Researcher: The binder covers a helical face of the transcriptional repressor KorC, along with neighbouring loops. It is an antibody Fv, numbered sequentially along each chain.

Target: MIRPETLRPFAEDWQAPTVDEIKEVLELIRQRKGLSKPLSGVDVADLVGLPGERGSGKGTRTFRRWVSKTNPSPIAYGAWSILAHLAGFGAIWDADRD

Starting binder: VH: QVQLQQSDAELVKPGASVKISCKASGYILRNFAAHWVKQKPEQGLEWIGYIDPLYGTIKYNEKFKGKATLTADKSSSTAYMQLNSLTSEDSAVYFCKMNFPFYWGQGTTLTVSS VL: DIVMTQSQKFMSTSLGNRVSVTCKASQNVDSPVAWFQQKPGQSPKTLIYSATTRASGVPDRFTGSGSGTDFTLTINNVQSEDLAEYFCQQDYSNPYTFGGGTKLEIK

The predicted pose of the binder on its target:
Amino acid sequence: MIRPETLRPFAEDWQAPTVDEIKEVLELIRQRKGLSKPLSGVDVADLVGLPGERGSGKGTRTFRRWVSKTNPSPIAYGAWSILAHLAGFGAIWDADRD
Amino acid sequence: QVQLQQSDAELVKPGASVKISCKASGYILRNFAAHWVKQKPEQGLEWIGYIDPLYGTIKYNEKFKGKATLTADKSSSTAYMQLNSLTSEDSAVYFCKMNFPFYWGQGTTLTVSS
Amino acid sequence: DIVMTQSQKFMSTSLGNRVSVTCKASQNVDSPVAWFQQKPGQSPKTLIYSATTRASGVPDRFTGSGSGTDFTLTINNVQSEDLAEYFCQQDYSNPYTFGGGTKLEIK
Repeated sequence: MIRPETLRPFAEDWQAPTVDEIKEVLELIRQRKGLSKPLSGVDVADLVGLPGERGSGKGTRTFRRWVSKTNPSPIAYGAWSILAHLAGFGAIWDADRD
Repeated sequence: QVQLQQSDAELVKPGASVKISCKASGYILRNFAAHWVKQKPEQGLEWIGYIDPLYGTIKYNEKFKGKATLTADKSSSTAYMQLNSLTSEDSAVYFCKMNFPFYWGQGTTLTVSS
Repeated sequence: DIVMTQSQKFMSTSLGNRVSVTCKASQNVDSPVAWFQQKPGQSPKTLIYSATTRASGVPDRFTGSGSGTDFTLTINNVQSEDLAEYFCQQDYSNPYTFGGGTKLEIK
């Protein structure tokens, strides 16, 4: 499901996840944390460190651009790496994480 | 490819205990959240609980507290379920599953017979 | 406990038809509802999660819909390999209960 090229260091030919891959990782995080509801845009912004946008709705706008059905913006590597780690894929930025 | 390999079928007497294993291989999740499900012929599926070694979480269906004990060994990517004080009502197929990738183990048949 | 009710235990259809399997929750479960397919003698397979999202590798002819209390798995263009039992499950609240199952027979 999640392509291996999304789970490697940025300098090692990292490819940004698709919208579907992002949604799958978010569902995995929800399930592993035992949460009743899907993660909101505010929840995601809090997880990946977009606190300055939280009260204005900008964090949810950034997230919505990442998962837009029509014209998605690629998720930033740093944000993705946090989500992948929380889902259990380890520290994908570390080539030696084996 | 990810596989969840469960331990072999068990035939045991009432009052005994068994420990069913579920080992993940083929995919690099350092550890996985293991869910356990009971299936009896003609009675459907019951969720027993889950253990998540990443977050240190164990949750049980209240119906199975005291009956089932969930443990995991992070170093071997193996989850375990121990069933205690067995009766004929515990005869079933027991599945482990992970939610990502969406895989189910092959099932472990438990038969409790005098 | 939240009861998940699949009112039809058995359904029969012909190749190429559309069928809908329903699942009703005894209280609001939002969208954490999954659908599973279990073929005879096999382990279950996840088709749908979060009520509407198709799991990877699941054919387009399987769709999920609904939220709250009423959930539907729709199989378009039924194929012979769709002979199976179908279960819903909510994972909104512990215990994560399953529906009683619906057996689909292909004529």

What touches what?

Modeller: The heavy chain meets target Leu28, Gln31, Arg32 and the loop around Phe89. The light chain meets target Glu27, Arg30, Ser36 and Lys37. These structures are computed, as is every verdict on whether binding rises, falls or holds; nothing is measured. Each trial is compared with the parent sequence, the best design so far.

Researcher: What does heavy Tyr50Trp do in CDR-H2?

Modeller: The modelled interface is about unchanged. Tyrosine only grazes the target, while tryptophan rests against target Gln31, Arg32 and Gly34. The added contact brings no clear benefit, so the parent sequence stays.

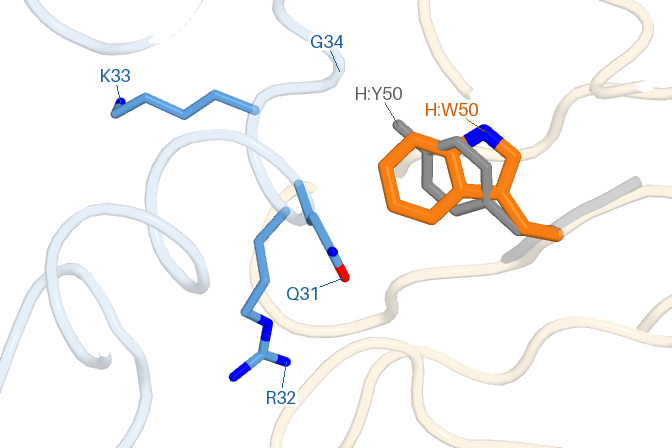
Heavy Tyr50Trp near target Gln31, Arg32 and Gly34, with the old side chain gray, the new one orange and target residues blue. Each close-up shows one of several predicted models, with close polar atoms joined by dashes; the discussion ignores those that don't recur across predictions.

Researcher: And heavy Asp52Trp and Leu54Phe, with light Pro32Ser?

Modeller: That is a far poorer predicted binder, with no reliable pose. In the parent sequence, heavy Asp52 forms a salt bridge with target Arg32, heavy Leu54 lies against the same arginine, and light Pro32 touches target Arg30. Losing the charge pair may matter, but the three mutations cannot be separated.

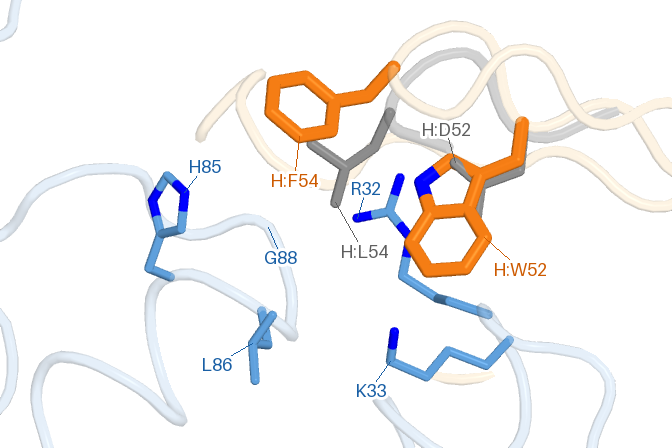
Heavy Asp52Trp and Leu54Phe, overlaid on the earlier pose near target Arg32 and His85.

Researcher: What about heavy Asn99Leu, in CDR-H3?

Modeller: The modelled interface improves. Asparagine hydrogen-bonds to target Gln31, whereas leucine nestles against Leu28, Gln31 and Arg32. Heavy His35 now supplies a hydrogen bond to Gln31. Leucine probably suits the nonpolar surface formed by Leu28 and the carbon stems of those polar side chains. It joins the parent sequence.

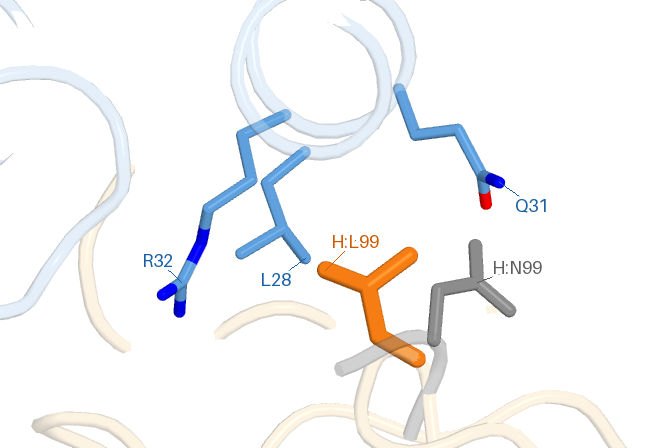
Heavy Asn99Leu beside target Leu28, Gln31 and Arg32.

Researcher: Suppose we combine heavy Leu54Phe, heavy Leu99Asn and light Pro32Val.

Modeller: The modelled interface deteriorates sharply. Phenylalanine extends from target Arg32 to His85 and Gly88, but asparagine retreats to Gln31 alone, and valine loses proline's fit against target Arg30 and Pro38. Undoing the leucine plausibly explains part of the drop.

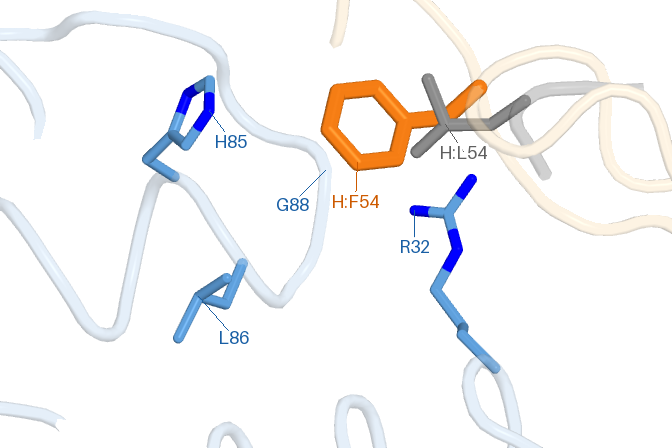
Heavy Leu54Phe near target Arg32, His85 and Gly88.

Researcher: How do heavy Arg30Gln and Asp52Trp fare?

Modeller: They make a much poorer predicted binder, whose placement is uncertain. Heavy Arg30, in CDR-H1, only skims the target's Phe89 loop, whereas Asp52 pairs with target Arg32. Both trials containing Asp52Trp lack a dependable pose, which points to lost charge or excess bulk there without isolating either.

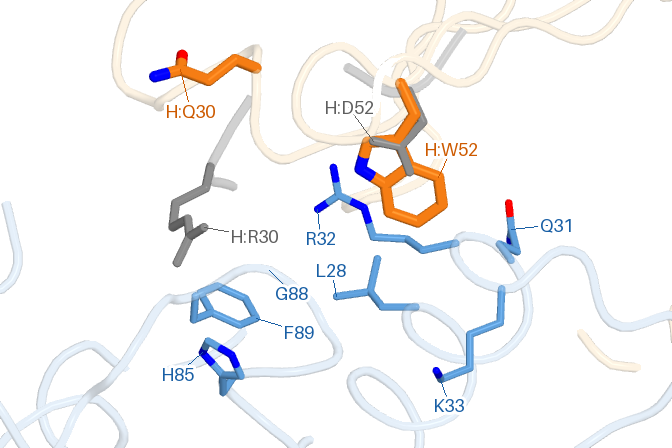
Heavy Arg30Gln and Asp52Trp, overlaid on the earlier pose near target Arg32 and Phe89.

Researcher: What happens with heavy Phe100Trp and light Pro32Glu?

Modeller: The modelled interface deteriorates greatly. Tryptophan keeps phenylalanine's contacts with target Met1, Ile2, Glu24, Leu28 and Phe89, adding a hydrogen bond to Glu24. Glutamate forms a salt bridge with target Arg30 but sits near the like-charged Glu27. Light-chain packing on target Lys37 also disappears, so the new bonds may cost more than they return.

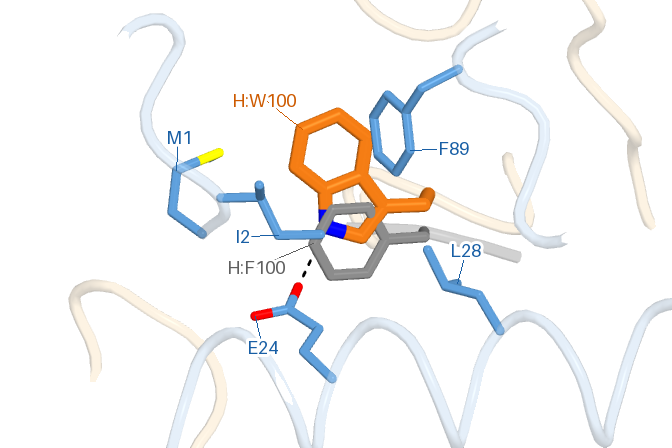
Heavy Phe100Trp among target Met1, Glu24, Leu28 and Phe89.

Researcher: And heavy Arg30Asn with light Tyr92Trp?

Modeller: The pair gives a poorer predicted binder. Asparagine, like arginine, hardly reaches the target. In CDR-L3, tryptophan retains tyrosine's backbone hydrogen bond to target Ser36 and its packing against Ser36 and Lys37. However, light Pro32 loses target Arg30 and Pro38, perhaps because the larger ring disturbs the local fit.

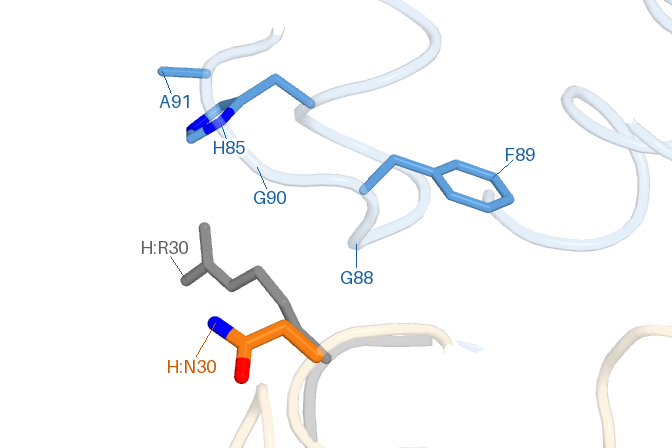
Heavy Arg30Asn near target Gly88, Phe89 and Gly90.

Researcher: What does light Pro32Lys do alone, in CDR-L1?

Modeller: The modelled interface deteriorates severely. Lysine still touches target Arg30, but places a positive charge beside it and gives up Pro38. Repulsion probably contributes. Since the serine, valine and glutamate variants also fare badly, albeit alongside other mutations, proline's compact, rigid shape may matter too.

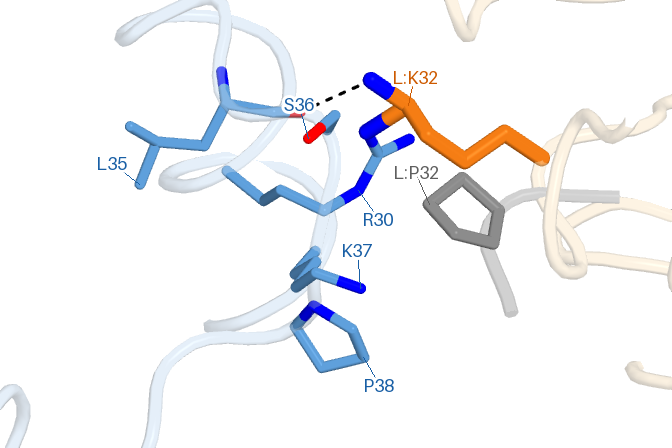
Light Pro32Lys beside target Arg30, Ser36 and Pro38.

Researcher: How about heavy His35Ser and Tyr55Trp?

Modeller: The result is a far poorer predicted binder. Serine drops histidine's hydrogen bond to target Gln31. Tryptophan stays against target Arg32 but, lacking tyrosine's hydroxyl, loses the bond to the Leu86 backbone. Heavy Leu99 also loses touch with target Leu28. Either mutation could be responsible.

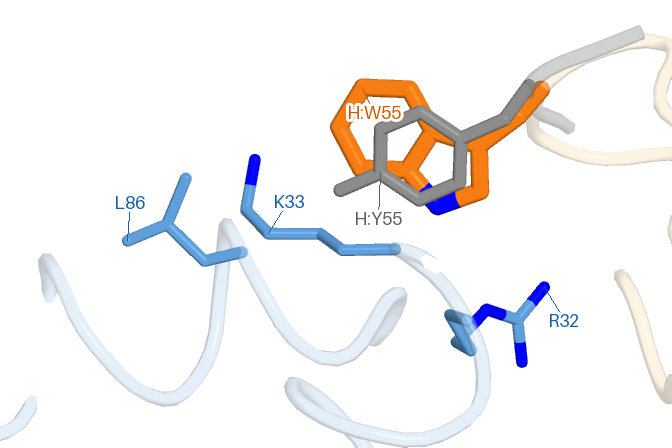
Heavy Tyr55Trp near target Arg32, Lys33 and Leu86.

Researcher: What follows from heavy Phe100Pro and Pro101Tyr?

Modeller: The modelled interface improves, and the pose shifts. Proline keeps only target Leu28 and Phe89 from phenylalanine's broad footprint. Tyrosine lies against target Met1 and Phe89, where the old proline merely brushed Met1. Heavy Phe102 now reaches Leu28, although heavy His35 and Leu99 give up their Gln31 contacts. The rearranged CDR-H3 seems to fit this hydrophobic patch better, and both mutations enter the parent sequence.

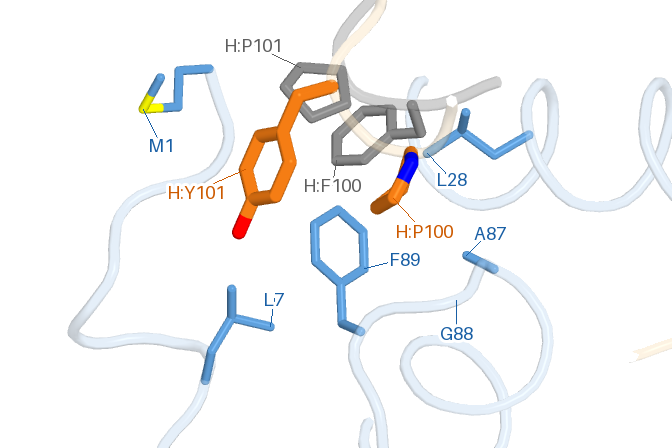
Heavy Phe100Pro and Pro101Tyr near target Met1, Leu28 and Phe89, with the old binder overlaid on the new pose.

Researcher: And heavy Pro100Gly?

Modeller: It is a poorer predicted binder. Proline's packing against target Leu28 and Phe89 dwindles to a faint touch on Leu28, and heavy Tyr101 loses Phe89 too. Proline's ring may both fill space and hold the loop in shape, while flexible glycine does neither.

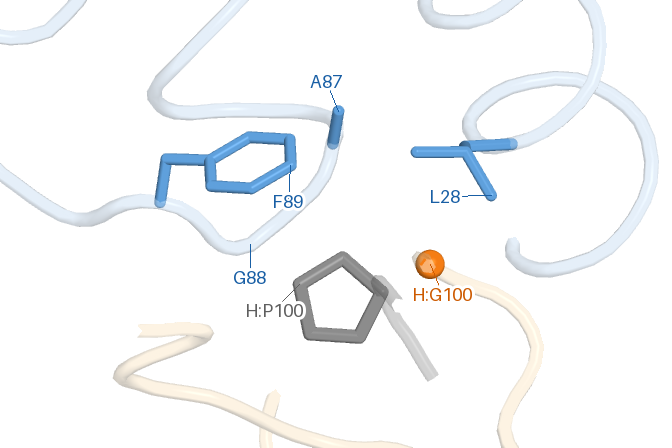
Heavy Pro100Gly near target Leu28 and Phe89.

Researcher: What does heavy Tyr55Gly do?

Modeller: The modelled interface deteriorates. Tyrosine lies along target Arg32 and Lys33 and hydrogen-bonds to the Leu86 backbone, while glycine makes no lasting contact. Together with the tryptophan variant, this suggests that the site favors a ring carrying a hydroxyl.

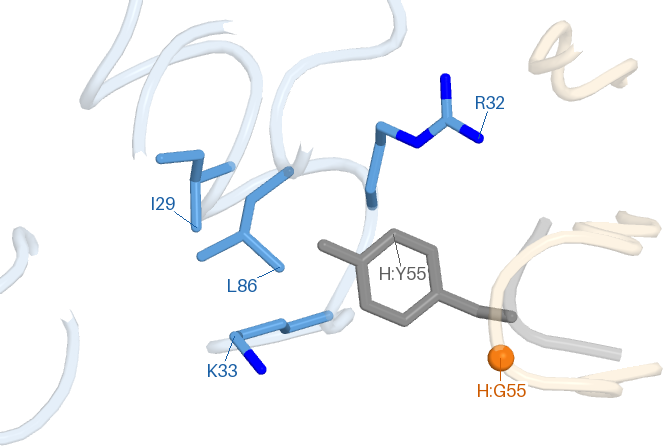
Heavy Tyr55Gly near target Arg32, Lys33 and Leu86.

Researcher: What about heavy Tyr27Phe and Arg30Leu, both in CDR-H1?

Modeller: Predicted binding holds roughly level. Neither ring at heavy position 27 engages the target steadily. Leucine trades arginine's hydrogen bond to the backbone of target Arg97 for packing against Asp98. This edge appears tolerant, and the parent sequence is unchanged.

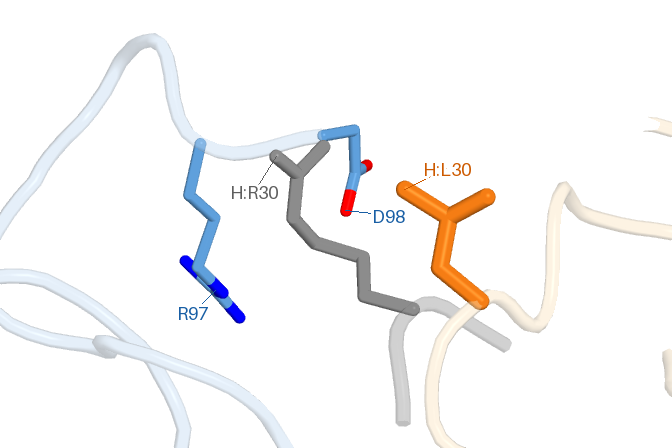
Heavy Arg30Leu beside target Arg97 and Asp98.

Researcher: And heavy Leu54Tyr with Pro100Phe?

Modeller: Together they make a poorer predicted binder. Tyrosine keeps target Arg32 and adds a hydrogen bond to His85. Phenylalanine touches target Leu28 and Arg32 but loses proline's contact with Phe89, and heavy Phe102 comes off Leu28. Disturbed CDR-H3 packing may outweigh the new bond.

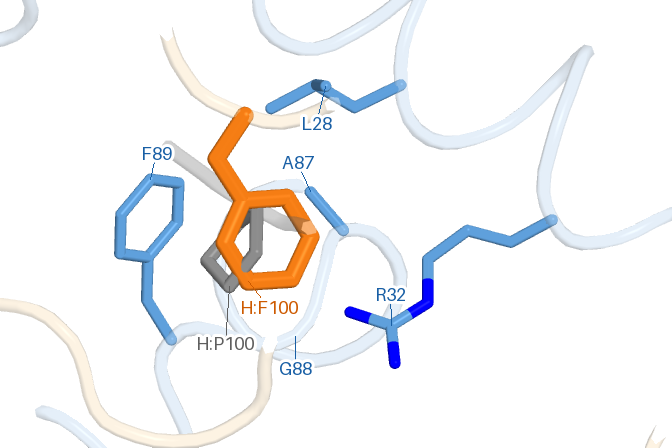
Heavy Pro100Phe near target Leu28, Arg32 and Phe89.

Researcher: How does heavy Pro100Leu fare with light Ser50Trp and Asp91Tyr?

Modeller: The modelled interface deteriorates drastically, leaving no trustworthy pose. The mutations remove the proline against target Leu28 and Phe89, the serine hydrogen-bonded to target Glu27, and the aspartate paired with target Arg30. Bulky rings may suit those charged partners poorly, but no single cause can be assigned.

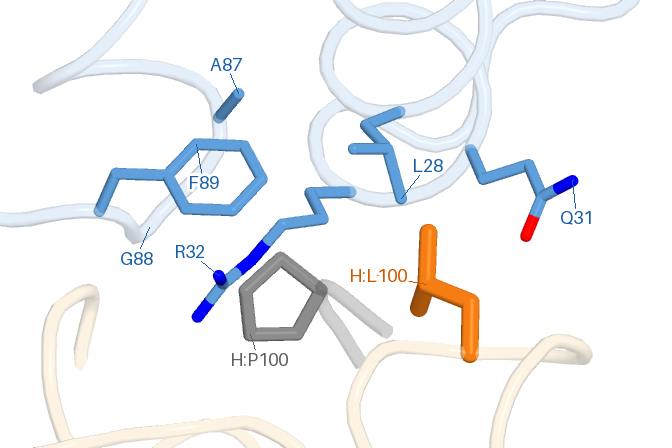
Heavy Pro100Leu, overlaid on the earlier pose near target Leu28 and Phe89.

Researcher: What about light Ser56Ala, in CDR-L2?

Modeller: The modelled interface is essentially as good as before. Alanine still touches target Met1 but loses serine's hydrogen bond to its backbone, so that bond seems to contribute little. The parent sequence keeps serine.

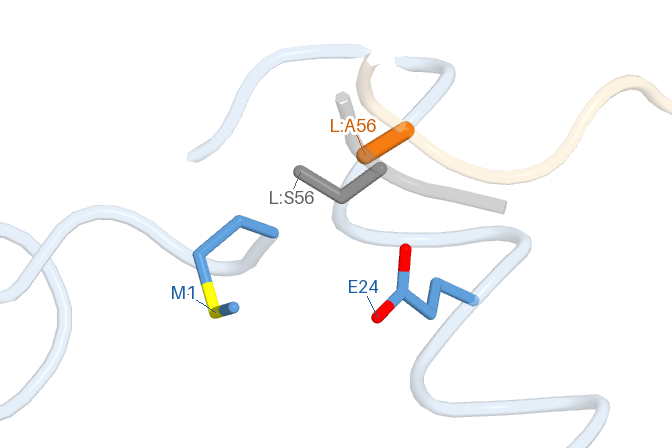
Light Ser56Ala near target Met1 and Glu24.

Researcher: And heavy Leu54Phe with light Thr53Ser and Ala55Leu?

Modeller: This is a better predicted binder. Phenylalanine keeps leucine's contact with target Arg32 and adds His85. Light position 53 stays clear of the target, while light Leu55 reaches target Glu24, which alanine does not. Nearby, light Tyr49 gains packing against target Lys23 and a hydrogen bond to the Glu24 backbone. Broader coverage by both chains is a plausible reason, though no mutation is isolated. All three are carried forward.

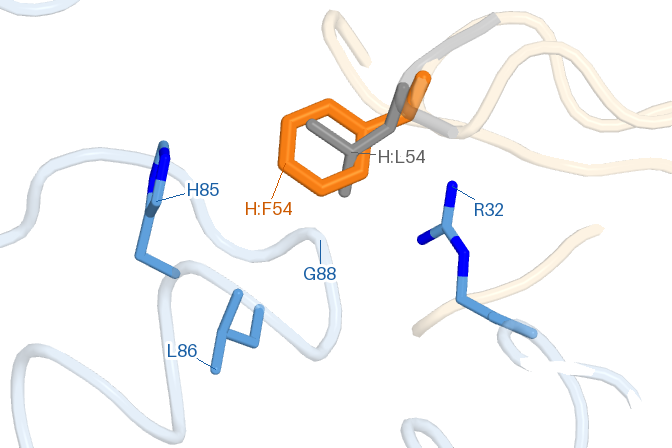
Heavy Leu54Phe beside target Arg32 and His85.

Researcher: What does heavy Pro100Phe do on its own?

Modeller: The modelled interface deteriorates. Phenylalanine only grazes target Leu28, where proline fits against both Leu28 and Phe89. Heavy Tyr101 and Phe102 also lose their respective contacts with Phe89 and Leu28. With both a smaller and a larger residue faring worse, proline's shape probably positions its neighbours.

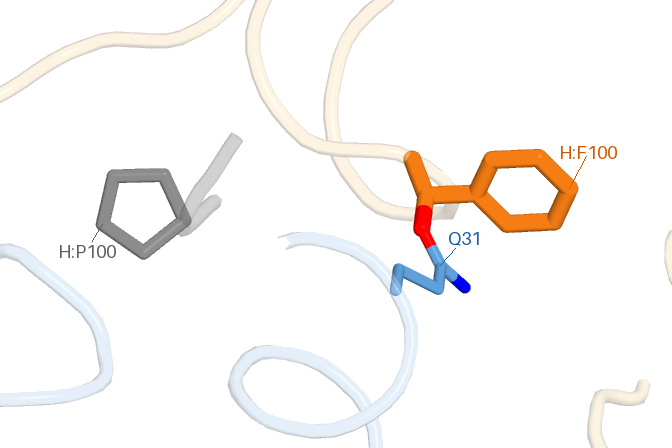
Heavy Pro100Phe near target Gln31, with the old binder overlaid on the new pose.

Researcher: Which design is best overall?

Modeller: The one carrying heavy Leu54Phe, Asn99Leu, Phe100Pro and Pro101Tyr, plus light Thr53Ser and Ala55Leu. It is a far better predicted binder than the start, and its interface is modelled with confidence.

Final binder: VH: QVQLQQSDAELVKPGASVKISCKASGYILRNFAAHWVKQKPEQGLEWIGYIDPFYGTIKYNEKFKGKATLTADKSSSTAYMQLNSLTSEDSAVYFCKMLPYFYWGQGTTLTVSS VL: DIVMTQSQKFMSTSLGNRVSVTCKASQNVDSPVAWFQQKPGQSPKTLIYSATSRLSGVPDRFTGSGSGTDFTLTINNVQSEDLAEYFCQQDYSNPYTFGGGTKLEIK

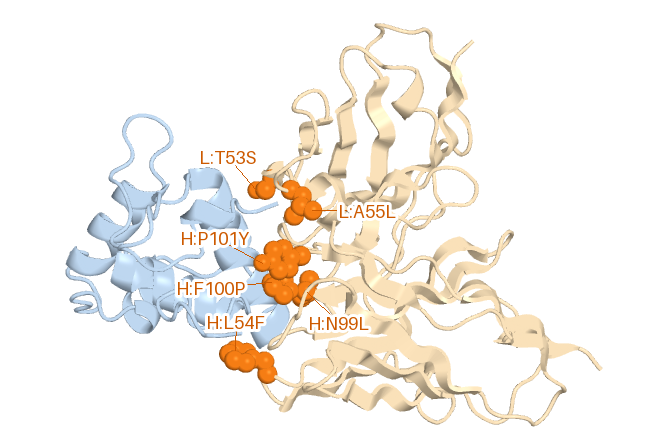
The final complex, with the target pale blue, the binder pale orange and side chains that differ from the start as orange spheres.

Researcher: So what does this target want from a binder?

Modeller: The predictions favor a closely fitted, hydrophobic CDR-H3 over target Met1, Leu28 and Phe89: heavy Leu99, a rigid Pro100, and aromatic rings at 101 and 102. Around target Arg32, they favor heavy Tyr55, whose hydroxyl reaches the Leu86 backbone, and an acidic Asp52. Target Arg30 is met by the compact light Pro32 and acidic Asp91, while light Tyr92 covers Ser36 and Lys37. The support for both aspartates, and for heavy Phe54 against His85 and light Leu55 against Glu24, comes only from combined mutations.

They disfavor lysine beside target Arg30, glycine at heavy 55 or 100, and phenylalanine at heavy 100 once Tyr101 is present. Variants that swap either aspartate for a bulky ring also fare badly. An extra hydrogen bond or larger side chain offers little predicted benefit when the surrounding packing is lost.